# A two-helix minibinder on the strands of an LpdD-like domain

A lone tyrosine stands out among the aliphatic and polar side chains of this site, a stretch of β-strands and adjoining loops on the LpdD-like chaperone-like domain-containing protein. A 65-residue minibinder lays two helices across it. All structures and binding effects here are computed, not measured, and may be mistaken.

Target sequence: MSTYDLKSIRLEIIEAGVDKVFLVTGGQAHIGAVSTFYVEQERVSGMTVHIPGHKEQELCERLARKAALQLKVTVTVIMGIHFDSITRMQIDEIVHTAEKLMDEQLSRAPEQTQLSEELQEEQPI

Starting binder: HNLSKRERAIRFLKIAIRNVSAALRNTRDRDTRKILRRNKKHLKKLLRAYAGDDYDDDDYDDYFQ

Computed backbone of the complex, before any changes:
Amino acid sequence: MSTYDLKSIRLEIIEAGVDKVFLVTGGQAHIGAVSTFYVEQERVSGMTVHIPGHKEQELCERLARKAALQLKVTVTVIMGIHFDSITRMQIDEIVHTAEKLMDEQLSRAPEQTQLSEELQEEQPI
Amino acid sequence: HNLSKRERAIRFLKIAIRNVSAALRNTRDRDTRKILRRNKKHLKKLLRAYAGDDYDDDDYDDYFQ
Repeated sequence: MSTYDLKSIRLEIIEAGVDKVFLVTGGQAHIGAVSTFYVEQERVSGMTVHIPGHKEQELCERLARKAALQLKVTVTVIMGIHFDSITRMQIDEIVHTAEKLMDEQLSRAPEQTQLSEELQEEQPI
Repeated sequence: HNLSKRERAIRFLKIAIRNVSAALRNTRDRDTRKILRRNKKHLKKLLRAYAGDDYDDDDYDDYFQ
């Protein structure tokens, strides 16, 4: 039984050589989506694989793309967040919480002064 | 030459499996390892579905020399 609890949402970084794996979980641990993104020649490429019946695909992909762009390494995000009987407002809270956790983690990286804004300079307009 | 959608999926699944395998070597927490192993198993199942051949002889579970 997975009662709604934003405090159970966790983000863990696991080193995979020079690359990173982010494990994002909440409530009952599930495998909802996996997203891998990497940077080649200033471009980000990646793919998200989801398990049927789970709707974390968009959030998982967004976190992986952001982390890969900022860290400039291959990033895999594994996401499994599940609570029973949640509302639309609670879904929004989960999304904001996961984004906040990623942003906080990325702010601790040595390259945080190189914010994603530097990557956006490739598209000045 | 652009890779097909199937070839792109195979490439990304292989990369994801390698990352998860490396993460397994770097984590001691039993619950975290359980989640990573389940993810790895699922990714391998998807890779077999996309590749559609003998790659699932467990060769990628054991690194070749």

In helix 1 of the binder, R11, F12 and I15 gather around that tyrosine, target Y38, while N19, A22, A23 and N26 continue along the surface. Helix 2 contributes T32, I35, L36, N39, L43 and L46. Every edit is made in the binder, on the best design so far.

## The asparagines of helix 1

Binding-wise, the N19K mutant is predicted to be impaired. Binder N19 forms a hydrogen bond with target T76, and with lysine there the complex cannot be modelled reliably. A short amide probably suits the distance to the threonine, whereas lysine is longer and can only donate hydrogen bonds.

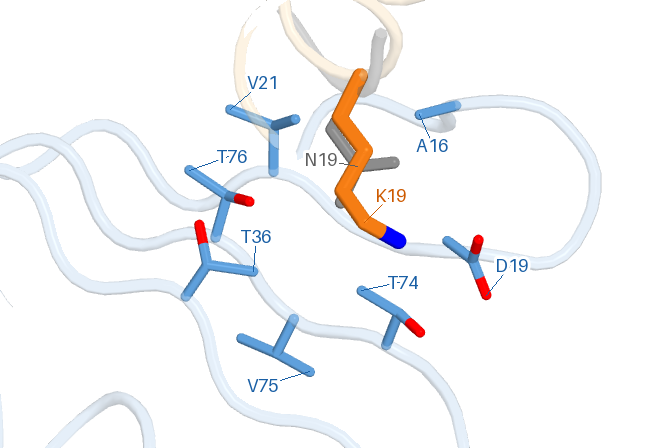
N19K laid onto the earlier design's pose near target D19, V21 and T76, with the old side chain gray, the new one orange and target residues blue. Each close-up shows one of several predicted models, with close polar atoms joined by dashes; only those that persist from model to model count as bonds in the text.

Set against the best design so far, still the starting binder, the N26Y mutant is computed to bind less well. Binder N26 hydrogen-bonds to the backbone of target E15, and the tyrosine version has no dependable placement. Its hydroxyl sits beyond a rigid ring, probably too far out to replace the amide.

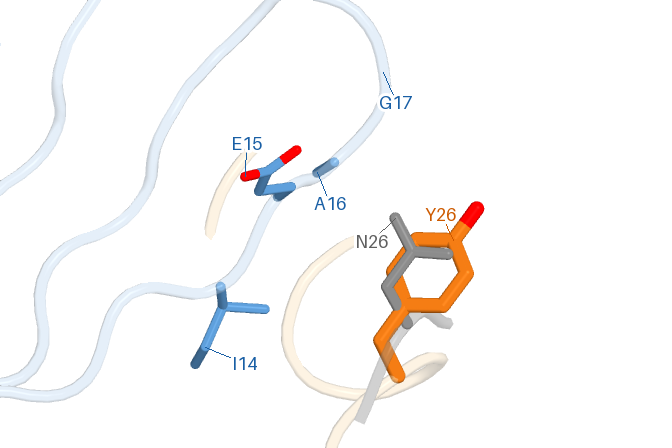
N26Y beside target I14, E15, A16 and G17.

## The nonpolar contacts along the strands

On this prediction, L43V would make binding weaker. Binder L43 rests against target V34, but the mutant's position on the target is uncertain. Valine is a carbon shorter and less favorable in a helix, so lost reach or a less stable helix 2 could be responsible.

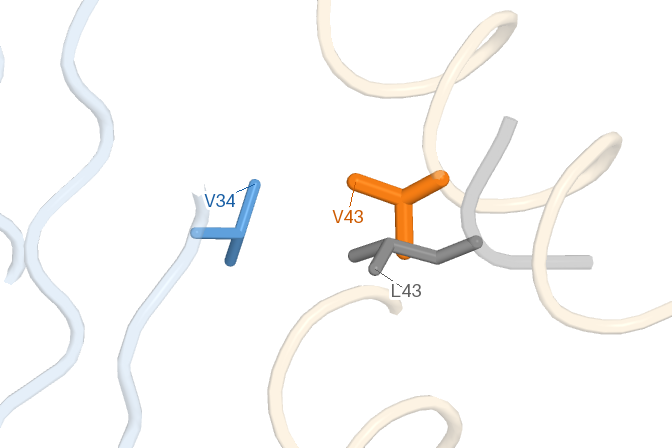
L43V next to target V34.

Predicted binding is also impaired in the L36Y mutant. Binder L36 meets target I14, and no trustworthy arrangement emerges with tyrosine. A broad ring with a polar tip may fit poorly on this aliphatic patch.

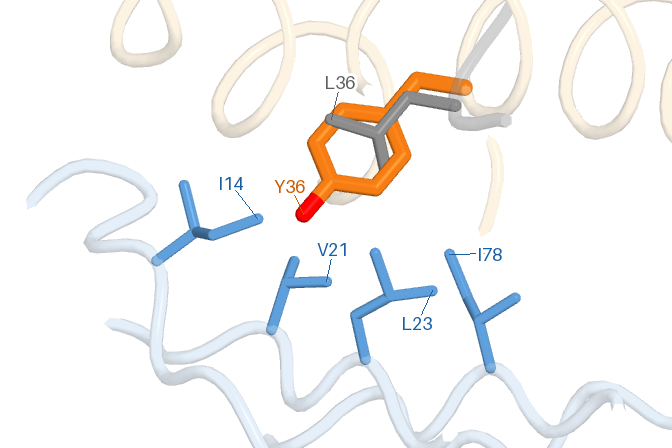
L36Y overlaid on the earlier design's pose, with target I14, V21, L23 and I78.

The A23Q mutant proves inferior to the best design so far in computed binding. The methyl group of binder A23 nestles against target I14 and V21, while the glutamine version does not settle convincingly. The helix probably lies too close to the strands here to admit a longer, polar side chain.

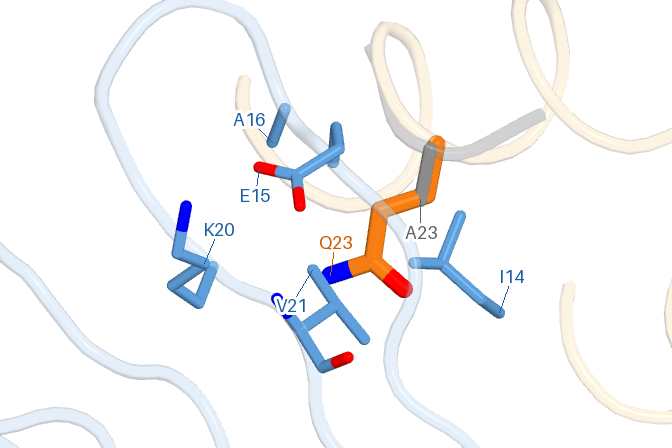
A23Q placed on the earlier design's pose, near target I14, A16 and V21.

L46I is expected to make binding no different. Binder L46 leans on target V49, and isoleucine does the same. This contact seems indifferent to where the side chain branches, and the design keeps leucine for now.

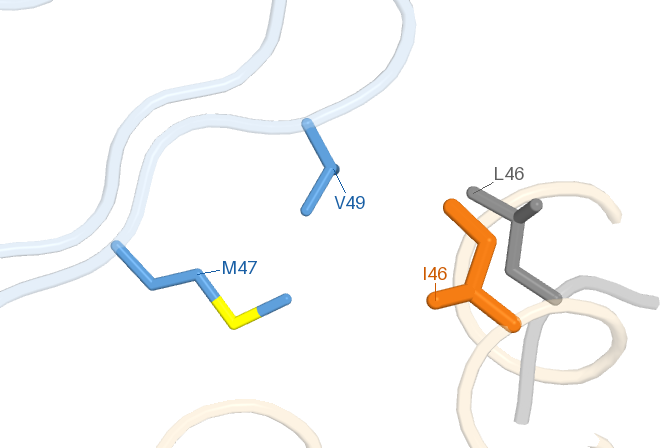
L46I with target M47 and V49.

In modelled binding, the A23E mutant is impaired. The snug fit of binder A23 against target I14 and V21 gives way to an uncertain complex. Glutamate is about as large as glutamine, which suggests the same crowding, and its charge would be costly to bury.

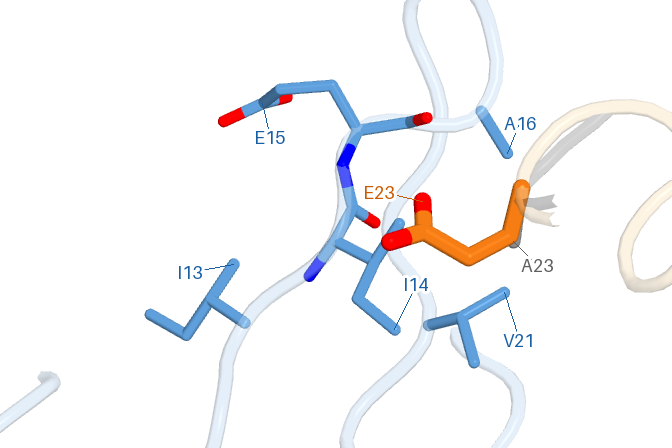
A23E superimposed on the earlier design's pose, beside target I14, E15 and V21.

## The loops and the strands beside them

Compared with the best design so far, the N39R mutant is indistinguishable in predicted binding. Like binder N39, the arginine lies against target I31 and I78, and it adds a hydrogen bond to the backbone of target H30. Binder I15 also picks up target T36. These gains may be offset by the cost of ordering and desolvating a long charged side chain, and the edit is not kept.

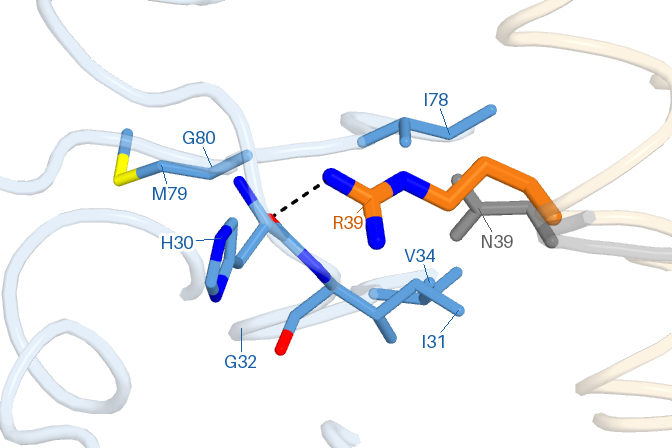
N39R among target H30, I31, V34 and I78.

By the prediction, N26L would weaken binding. Leucine cannot reproduce the hydrogen bond from binder N26 to the backbone of target E15, and the mutant finds no well-defined fit. Since leucine resembles asparagine in shape, the missing polar group is a likelier cause than bulk.

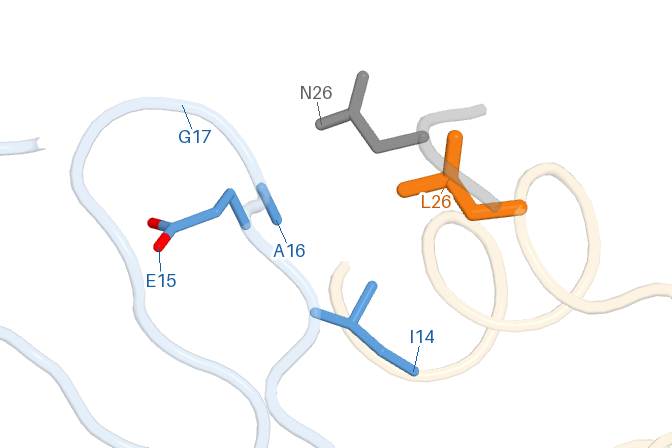
N26L alongside target I14 through G17.

Binding is predicted to suffer in the A23R mutant. Where binder A23 tucks against target I14 and V21, arginine leaves the placement in doubt. Neutral, negative and positive replacements have now all fared worse, which points to size or polarity more than the sign of the charge.

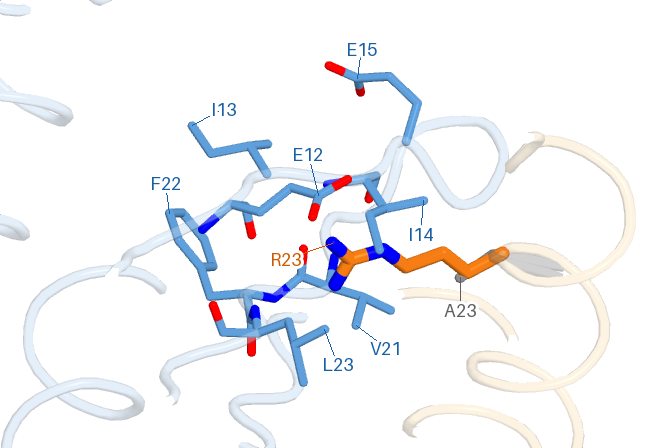
A23R set onto the earlier design's pose, with target E12, I14, V21 and L23.

The T32W mutant and the best design so far cannot be told apart in computed binding. Binder T32 both touches and hydrogen-bonds to target E12. Tryptophan gives up the bond but covers target E12 and L23. Elsewhere, binder I35 loses target L23 and binder L36 loses target I14, while binder T27 gains target I14 and binder I15 gains target T36. The ring appears to redistribute the packing without net benefit, so threonine stays.

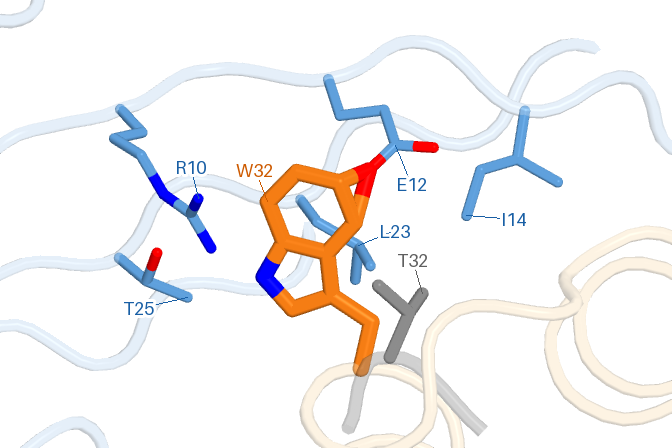
T32W near target E12, I14, L23 and T25.

## The end of helix 2 and the length of helix 1

On this prediction, L46K would make binding much stronger. Lysine keeps the contact that binder L46 makes with target V49, presumably through its hydrocarbon stem. Farther away, binder N19 comes against target D19, and binder L36 leaves target I14. Lysine may serve both the valine and the surrounding water, but it gains no salt bridge, and the contacts do not explain so large an effect. This mutant becomes the best design so far.

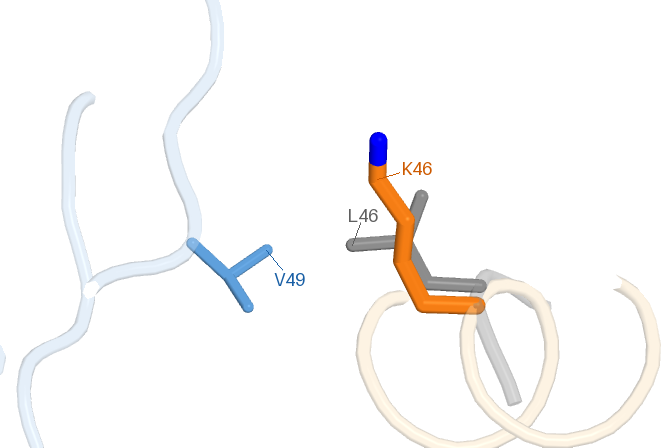
L46K beside target V49.

Binding-wise, N26M, made on the K46 design, is predicted to be severely impaired. Methionine trades the hydrogen bond between binder N26 and the backbone of target E15 for packing against target I14. Binder N19 gains target V21 and binder V20 gains target I78, but helix 2 loses contacts: T32 its hydrogen bond to target E12, I35 its hold on target L23, and N39 its contact with target I78. Together with the tyrosine and leucine results, this suggests that the amide helps hold the whole binder in register.

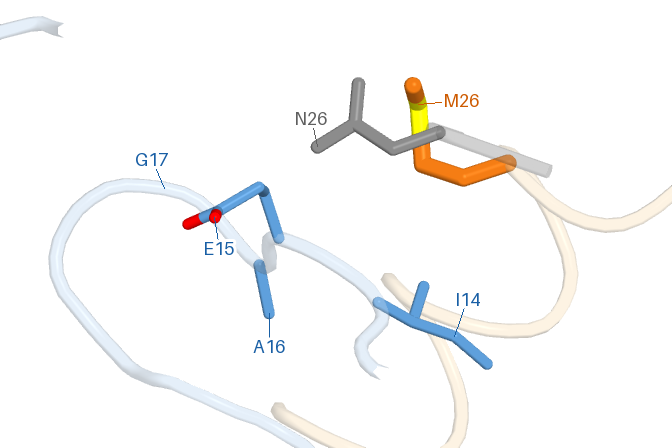
N26M with target I14, E15, A16 and G17.

Set against the best design so far, the I15K mutant is computed to be the poorer binder. Binder I15, which in this design rests on target T36, becomes a lysine lying against target Y38. Binder R11 loses its hydrogen bond to that tyrosine, although binder L36 regains target I14. The lysine may crowd or repel R11, one helical turn away, and isoleucine is retained.

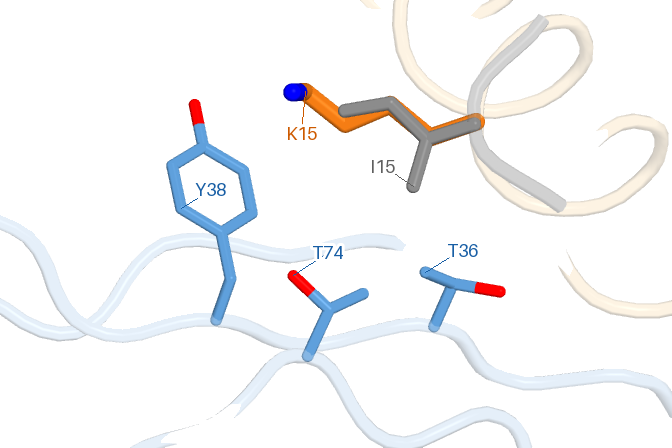
I15K near target T36, Y38 and T74.

K14L is expected to strengthen binding. Neither lysine nor leucine at binder position 14 has a lasting contact with the target, but binder R18 now forms a salt bridge with target D19. The effect is presumably indirect: removing a positive charge between binder R11 and R18 may steady the helix or let R18 reorient. The edit is carried forward along with L46K.

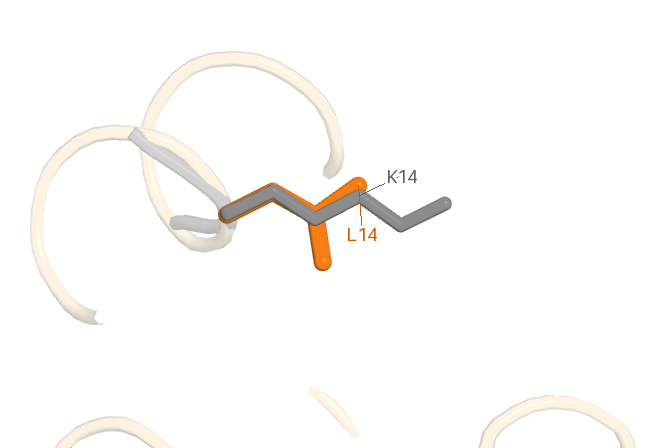
K14L, with no target residue close enough to be drawn.

Predicted binding is greatly impaired in the K46A mutant. Binder K46 reaches target V49, whereas the alanine version yields no credible placement. Leucine, isoleucine and lysine all make that contact, so a methyl group is probably too short, and the loss of charge may also matter. Lysine stays.

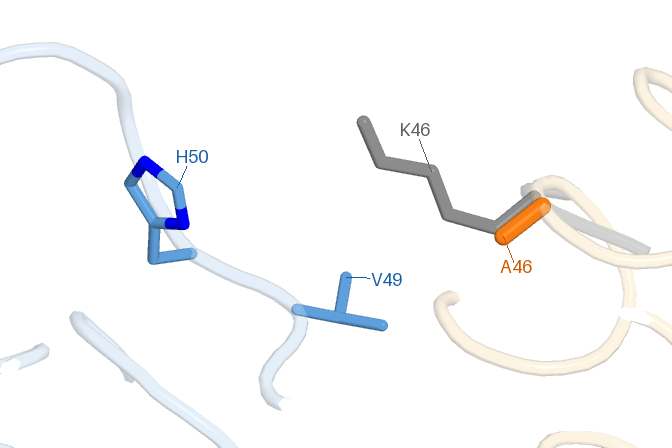
K46A with target V49 and H50.

## The interface as a whole

The best design overall combines K14L and L46K. It is predicted to bind far better than the starting binder, and its interface is modelled with confidence.

Final binder: HNLSKRERAIRFLLIAIRNVSAALRNTRDRDTRKILRRNKKHLKKKLRAYAGDDYDDDDYDDYFQ

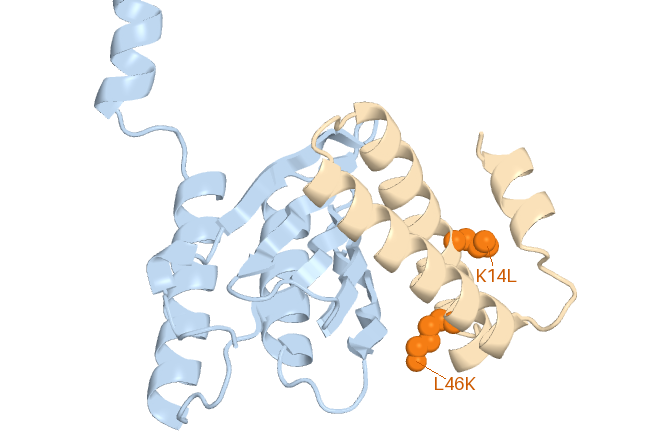
The whole final complex, with the target pale blue, the binder pale orange and the side chains that differ from the start as orange spheres.

On helix 1, the predictions favor asparagine at binder 19, hydrogen-bonding to target D19 and T76, and at binder 26, bonding to the backbone of target E15. They favor alanine at 23 against target I14 and V21, isoleucine at 15 against target T36, and leucine over lysine at 14, where the change accompanies the salt bridge from binder R18 to target D19. Binder R11 and F12 hold target Y38, and binder A9 and F12 cover target M47, though these positions are untested.

On helix 2, the predictions favor leucine at 43 against target V34 and a side chain at 46 long enough to reach target V49, with lysine the best tried. Binder positions 32 and 39 accept larger residues without predicted gain. The choices to avoid are long polar or charged side chains at 23, hydrophobic or aromatic ones at 26, lysine at 15 or 19, tyrosine at 36, and shortened side chains at 43 or 46.